Side-chain changes in a minibinder directed at a Rhodobacterales sterol carrier family protein

The target is a sterol carrier family protein from Rhodobacterales, or possibly one domain of it. The site combines a methionine-rich helical surface with a neighbouring strand and includes several lysines.

Target sequence: MTDPFLDMATAELLTRLKDVEFEKSVSMRVSDVGNIFILGHDAQVSDARADAAVIASQETFTKILHGELHPMKAVMFGKLKIVGDAKTAMKFGSLFG

Starting sequence of the 63-residue binder: DEELPREFREFFKKSKDPVKQKLYRTLARIVERYERGKISSEELYEATFLALVDFQNEERAAQ

A model of the two together, with the target as the first chain:
């Protein structure tokens, strides 16, 4: 059984990925909850390493997914940490902003 | 979303911290280029995001 938040986030990501293809991989790392791996048009719950990681709490990702917090503000205030390929992370953030 | 880079620039304008002052100068240059029509709003977003990532990396190195 996977965490309900990860299941919901994966479903939301898949909808947004219909028209956006990732040539490099992203690990959406939800602190103390789990990870989602993104590549191409797909997203799945997975701990696989990726070209870029975007790291935040469940609360922060919830606000981003709901349009309550712009990803760039989350980065600026230190609520979203970027590791690895910055342009790929930026593309991932643009799904929500 | 061109307002966010201006907001971020203003937040750091009077900071005494060297790393934050560097971010202020970078954001000021990026915003100026956008306001002069030298870069698009998409390029403004990209440059601002990358500047924030560099800032994150520099803040961690300074600790």
């Amino acid at each position: 059984m996977t965490d309900p938040f990860l299941d919901m986030a994966t479903a939301e990501l898949l909808t947004r990925l219909k028209d956006v293809e990732f040539e490099k991989s992203v690990s959406m790392r939800v602190s103390d909850v789990g990870n989602i791996f993104i590549l191409g048009h797909d997203a799945q719950v997975s701990d696989a390493r990726a070209d870029a990681a975007v790291i935040a709490s469940q609360e922060t990702f919830t606000k981003i997914l709901h349009g309550e917090l712009h990803p760039m503000k989350a980065v600026m205030f230190g609520k979203l940490k970027i590791v690895g390929d910055a342009k790929t992370a930026m593309k991932f953030g643009s799904l929500f902003g | 979303d061109e307002e966010l880079p201006r907001e971020f620039r203003e937040f750091f304008k009077k900071s005494k911290d060297p790393v934050k002052q560097k971010l202020y100068r970078t954001l000021a240059r990026i915003v100026e280029r956008y306001e002069r029509g030298k870069i698009s709003s998409e390029e403004l977003y990209e440059a601002t995001f990358l500047a924030l990532v560099d800032f994150q990396n520099e803040e961690r190195a300074a600790q």

All structures and binding outcomes described here are computed, and none comes from an experiment.

Initially, Leu4, Phe8, Phe11 and Phe12 in the binder's first helix together cover target His70, Met72, Lys73, Met76 and Phe77. The third helix lays hydrophobic side chains across target Met72, Ile82, Ala86 and Met90, while its Gln56 hydrogen-bonds to the target backbone. Residues numbered 70 or above always belong to the target. Each variant is made from the parent, meaning the best design so far, and compared with it.

The D1L/L4M variant is expected to bind about as well as the starting design, which remains the parent. Binder Met4 rests against target His70 and Lys73 just as leucine does, while Leu1 gives up the aspartate's marginal contact with His70. The two hydrophobic side chains appear to serve similarly at position 4.

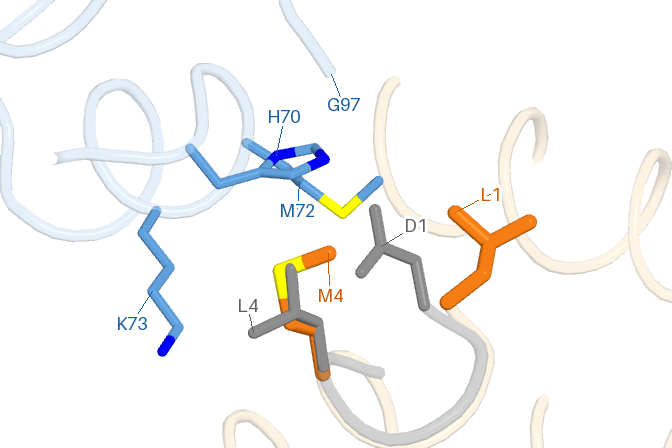
D1L and L4M near target His70, Met72 and Lys73, with old side chains in gray, new ones in orange and target residues in blue. Dashes in these pictures mark polar contacts in a single prediction; the text counts only contacts that most of the models share.

With L4K/E46Y, the design is expected to be a much weaker binder, and it cannot be placed reliably on the target. In the parent, Leu4 touches target His70 and Lys73, and Glu46 forms a salt bridge with target Lys87. Bringing a positive charge near one lysine and removing the partner of another could both be costly.

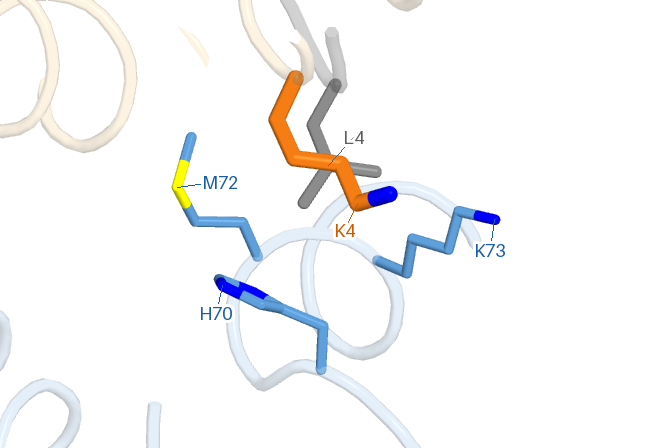
L4K beside target His70, Met72 and Lys73.

F8I/N57K is expected to be a stronger binder and becomes the parent. Binder Ile8 keeps the phenylalanine's contacts with target Met72 and Met76 but no longer reaches Lys73. In the third helix, Asn57 only grazes target Ile82, and its lysine replacement has no persistent partner in this model. Binder Leu4 gains contact with Met72, and Gln56 with Lys81. The smaller side chain at position 8 may let the helices settle differently, although neither mutation is tested alone.

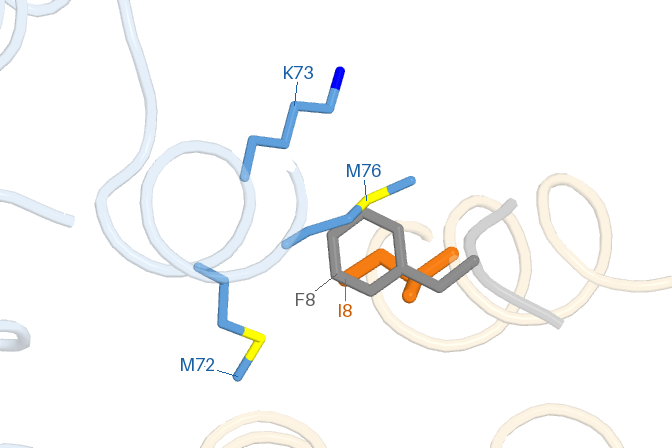
F8I with target Met72, Lys73 and Met76.

D1M/F12Q/V31A is expected to bind much more weakly, and no dependable complex emerges. Of the replaced binder residues, only Phe12 has a steady target contact, with Met76. Val31 lies in the second helix, where shortening it might disturb the binder's own packing, but the loss cannot be assigned to one mutation.

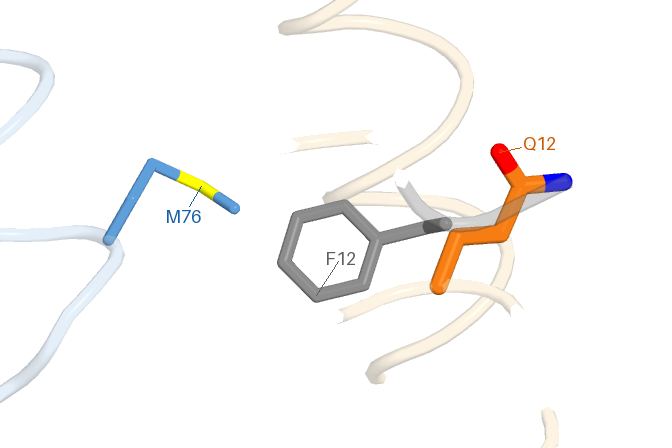
F12Q next to target Met76.

The F12Q/F55Q variant is expected to be a stronger binder, and both mutations are carried forward. Binder Phe12 lies against target Met76 and Phe55 skims it, whereas neither glutamine keeps a target contact. In the first helix, Leu4 loses target His70 and Lys73, and Ile8 loses Met72. In the third, Leu52 gains target Val75, and Arg60 gains a hydrogen bond to the Ile82 backbone. This shift toward the third helix may account for the benefit. It also shows that F12Q, present in the preceding variant too, can be accommodated.

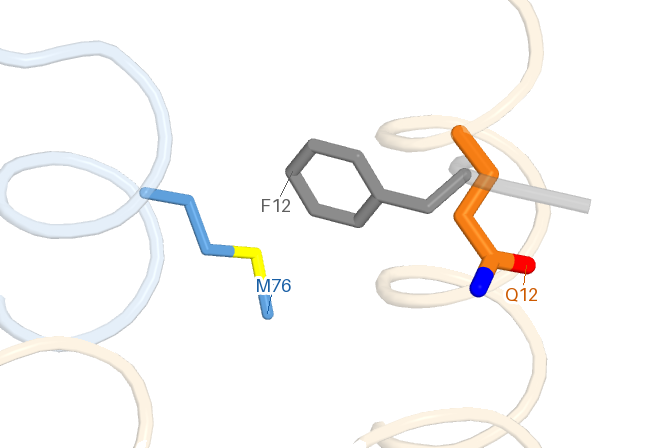
F12Q shown with target Met76.

D1M/F11L is expected to be a far weaker binder and lacks a well-defined bound position. The parent's Asp1 has no lasting target contact, but Phe11 sits against target Met76 and Phe77. Leucine preserves hydrophobicity without the broad aromatic face, which may be what this methionine and phenylalanine pair needs.

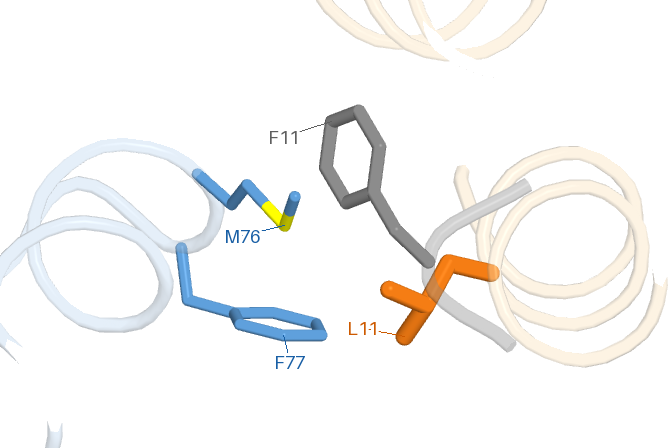
F11L near target Met76 and Phe77, with the variant overlaid on the parent's pose.

Much weaker binding is also expected of F11A/S41G/T48S. Binder Ala11 no longer reaches target Met76 or Phe77, and the salt bridge from Glu46 to target Lys87 disappears. Ser48 retains the threonine's contact with target Met72, and position 41 stays off the interface. Loss of the ring is the most direct explanation, though glycine could also loosen the third helix.

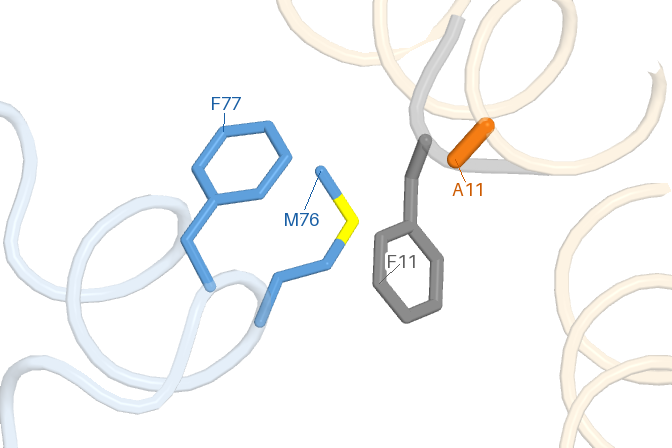
F11A opposite target Met76 and Phe77.

The E2L/F11A/Q12E variant is expected to be a much weaker binder, with its placement on the target unresolved. Neither Glu2 nor Gln12 engages the target steadily in the parent. Suspicion therefore falls again on removal of the Phe11 ring from target Met76 and Phe77, although the altered charges may contribute.

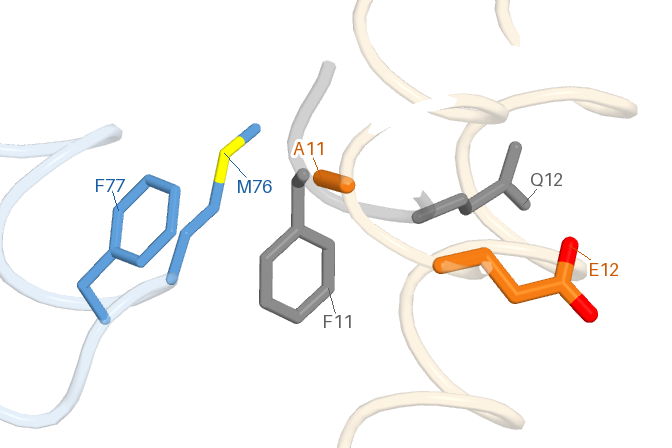
F11A and Q12E near target Met76 and Phe77, with the variant superposed on the parent's pose.

F11Y/T48V/L52V is expected to bind far more weakly than the parent. Binder Tyr11 retains both partners of the phenylalanine and adds a hydrogen bond to the target Met76 backbone, while Lys14 gains Phe77 and Val48 still touches Met72. However, the shorter Val52 holds only target Val75 and Met76, losing Met72. Binder Leu4 also loses Met72, and Val53 loses Ala86. Thinner hydrophobic packing plausibly outweighs the added hydrogen bond.

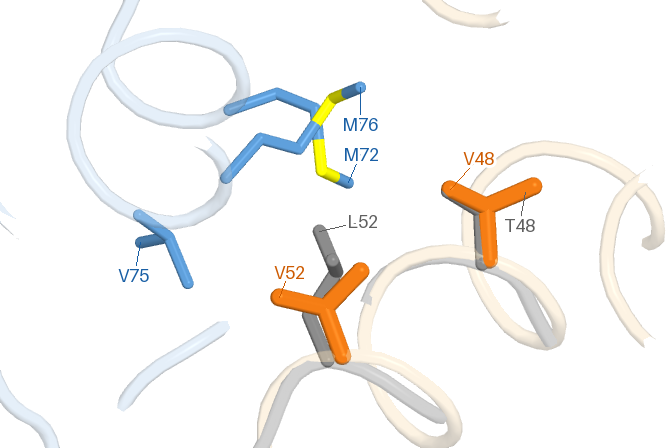
T48V and L52V with target Met72, Val75 and Met76.

I8M/R60W is expected to be a much weaker binder, and its bound arrangement is uncertain. The parent's Ile8 only brushes target Met76. Arg60 lies along target Lys81, despite their like charges, and hydrogen-bonds to the Ile82 backbone. A rigid, bulky tryptophan may be unable to reproduce that interaction with the strand.

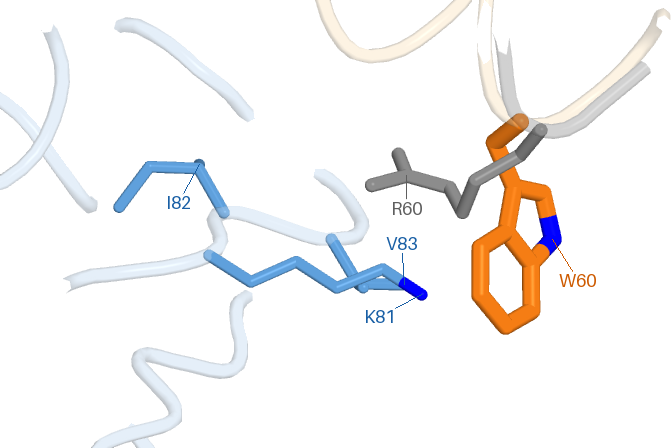
R60W beside target Lys81, Ile82 and Val83.

With D1M/A28T/A47Q, the design is expected to be a stronger binder, and it replaces the parent. Where Asp1 has no steady partner, binder Met1 settles against target His70 and Lys73, the surface that Leu4 covers in the starting design. Positions 28 and 47, in the second and third helices, make no stable target contact before or after. The new terminal packing is a plausible source of the gain, but indirect effects of the other mutations cannot be excluded.

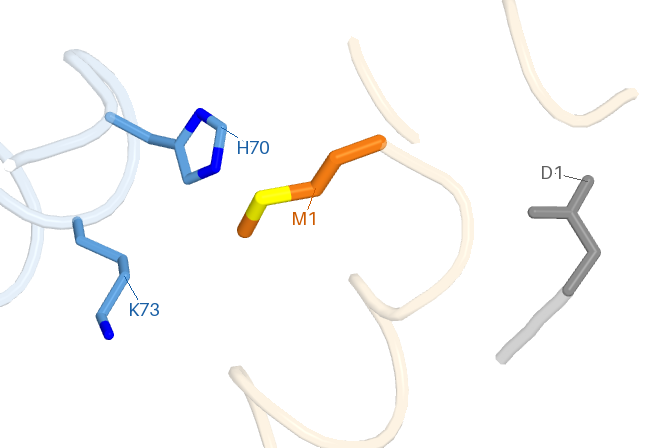
D1M with target His70 and Lys73, with the earlier binder overlaid on the new pose.

E46M/L50M is expected to be a comparable binder and is not retained. Binder Met46 keeps contact with target Met90 but forfeits the Lys87 salt bridge, and Met50 touches Ala86 as leucine does. Binder Phe49 gains Ala86, while Lys57 loses a hydrogen bond that it makes to the target Gly84 backbone in the parent. The salt bridge thus seems dispensable here, perhaps because hydrophobic packing compensates.

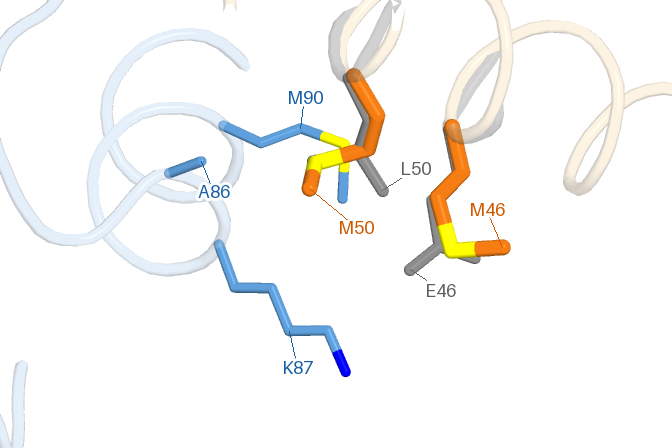
E46M and L50M near target Ala86, Lys87 and Met90.

The L4M/K14I/L52Y variant is expected to be a far weaker binder and yields no trustworthy complex. In the parent, Leu4 touches target Met72, Lys14 lies against Phe77, and Leu52 fits among Met72, Val75 and Met76. Since methionine is tolerated at position 4 in an earlier variant, crowding by the larger Tyr52 or loss of the long Lys14 side chain is the likelier cause.

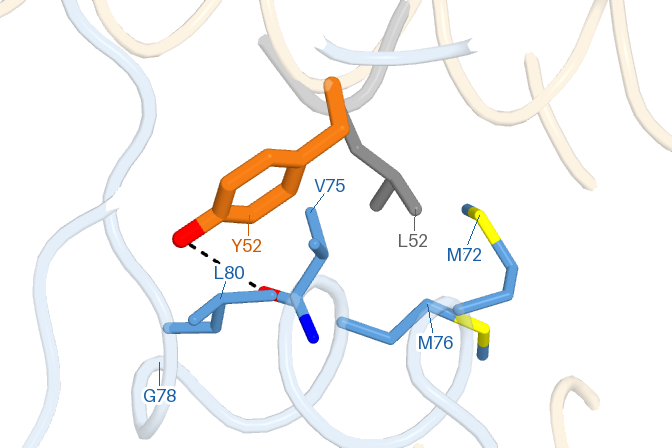
L52Y among target Met72, Val75, Met76 and Leu80.

For F11A/T48Y, binding is expected to be much weaker, with no reliable placement of the binder. The mutations remove the ring that covers target Met76 and Phe77 and introduce a large one where the small Thr48 meets Met72. A gap at the first position and crowding at the second could each contribute.

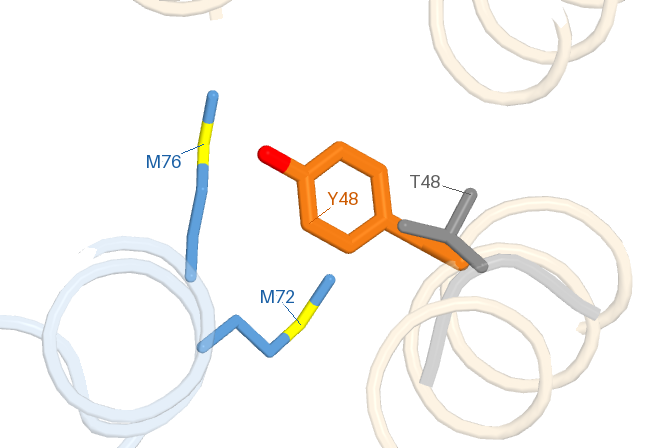
T48Y near target Met72 and Met76.

I8F/F11Y/K57R is expected to be a much weaker binder. The restored binder Phe8 contacts target Met72, Lys73 and Met76, where isoleucine only grazes Met76. Tyr11 keeps Met76 and Phe77, and Arg57 preserves the hydrogen bond to the Gly84 backbone. Binder Leu4 and Gln56 gain contacts, while Leu52 loses target Val75. These changes do not readily explain so large a decline, although both variants containing Tyr11 fare poorly.

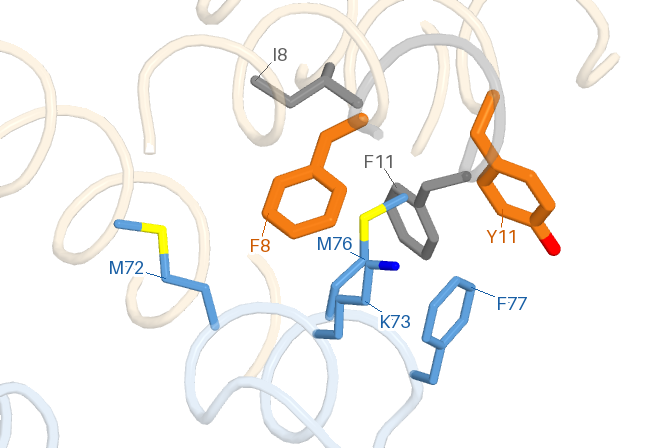
I8F and F11Y with target Met72, Lys73, Met76 and Phe77.

The E7S/V53K variant is expected to bind much more weakly, and its position on the target is undetermined. Serine cannot replace the salt bridge between binder Glu7 and target Lys73. Lysine puts a long, charged side chain where Val53 meets the nonpolar target Ile82 and Ala86. Either change could be responsible.

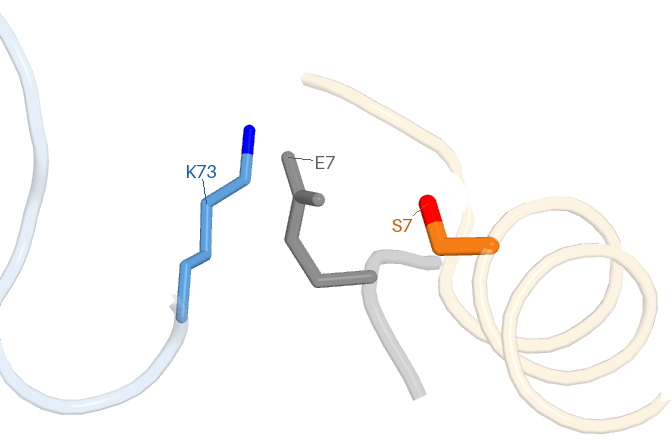
E7S near target Lys73, with the variant laid over the parent's pose.

F49M/R60M is expected to be a far weaker binder. Binder Phe49 spans target Met72, Ile82, Ala89 and Met90, whereas Met49 keeps the two methionines and picks up Val75 but loses Ile82 and Ala89. Met60 merely skims target Val83, and its side chain cannot donate the arginine's hydrogen bond to Ile82. Binder Tyr45 also loses Met90, Glu46 its salt bridge and Lys57 its hydrogen bond, suggesting a poorer fit along the whole third helix.

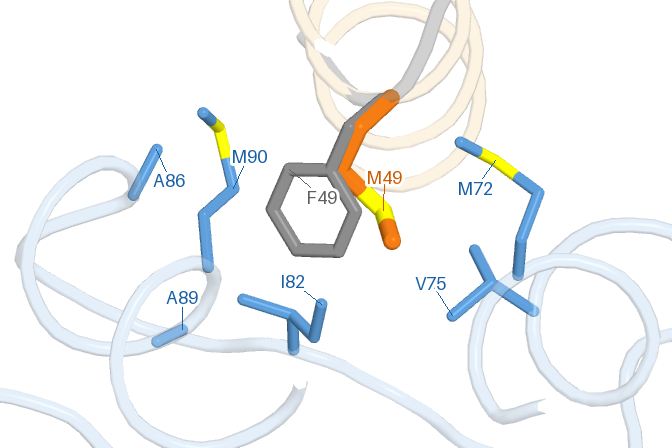
F49M among target Met72, Val75, Ile82, Ala89 and Met90.

Y45F/F49L is expected to be a much weaker binder, and no convincing complex is obtained. The parent's Tyr45 lies against target Met72 and Met90, both of which Phe49 also touches. Position 45 loses only a hydroxyl, while position 49 loses the ring that reaches target Ile82 and Ala89. The latter seems the likelier cause, given the result with Met49, but it is not isolated.

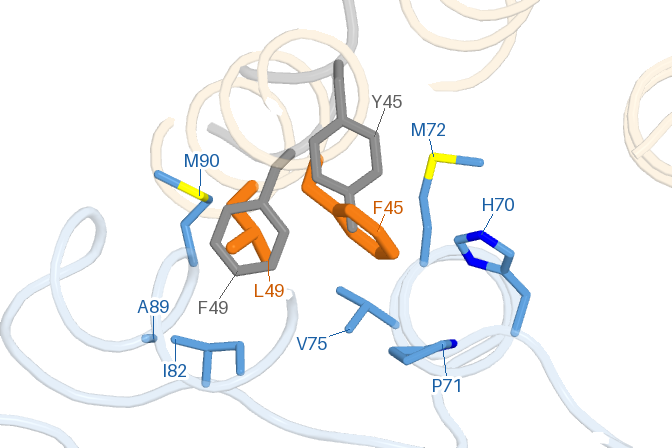
Y45F and F49L with target Met72, Ile82, Ala89 and Met90.

The best design overall carries D1M/F8I/F12Q/A28T/A47Q/F55Q/N57K. It is expected to be a much stronger binder than the starting design, and its interface is modelled with confidence.

Final sequence: MEELPREIREFQKKSKDPVKQKLYRTLTRIVERYERGKISSEELYEQTFLALVDQQKEERAAQ

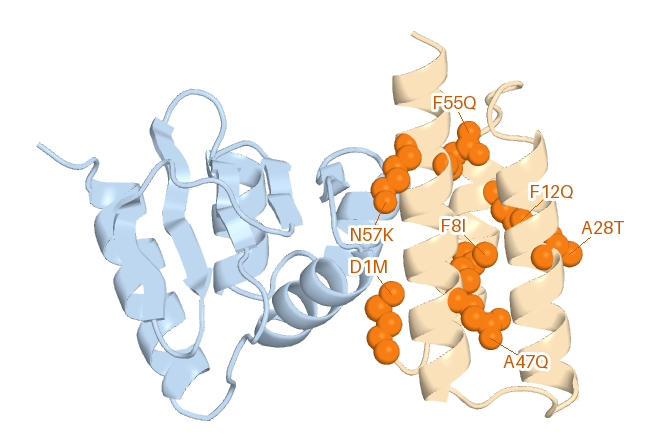
The final complex, with the target in pale blue, the binder in pale orange and side chains that differ from the start as orange spheres.

The predictions favor a closely fitted hydrophobic centre on this target. Binder Phe11 covers target Met76 and Phe77, Phe49 bridges the target helices and Ile82, and Leu52 sits among Met72, Val75 and Met76. Binder Tyr45, the small Thr48, Leu50 and Val53 complete that surface. Along the target strand and its adjoining loops, the favored side chains are long hydrogen-bond donors, with binder Gln56, Lys57 and Arg60 engaging the backbone. Near target His70 and Lys73, the preferred design supplies packing from Met1 and a salt bridge from Glu7, while binder positions 46 and 50 accept methionine together.

The predictions disfavor variants that replace Phe11, Phe49 or Arg60, resize Leu52, put a large ring at position 48, or introduce lysine at position 4 or 53, although each of these changes comes with other mutations. They also favor aromatic rings selectively: the best design keeps phenylalanine at positions 11 and 49, but has isoleucine at position 8 and glutamine at positions 12 and 55.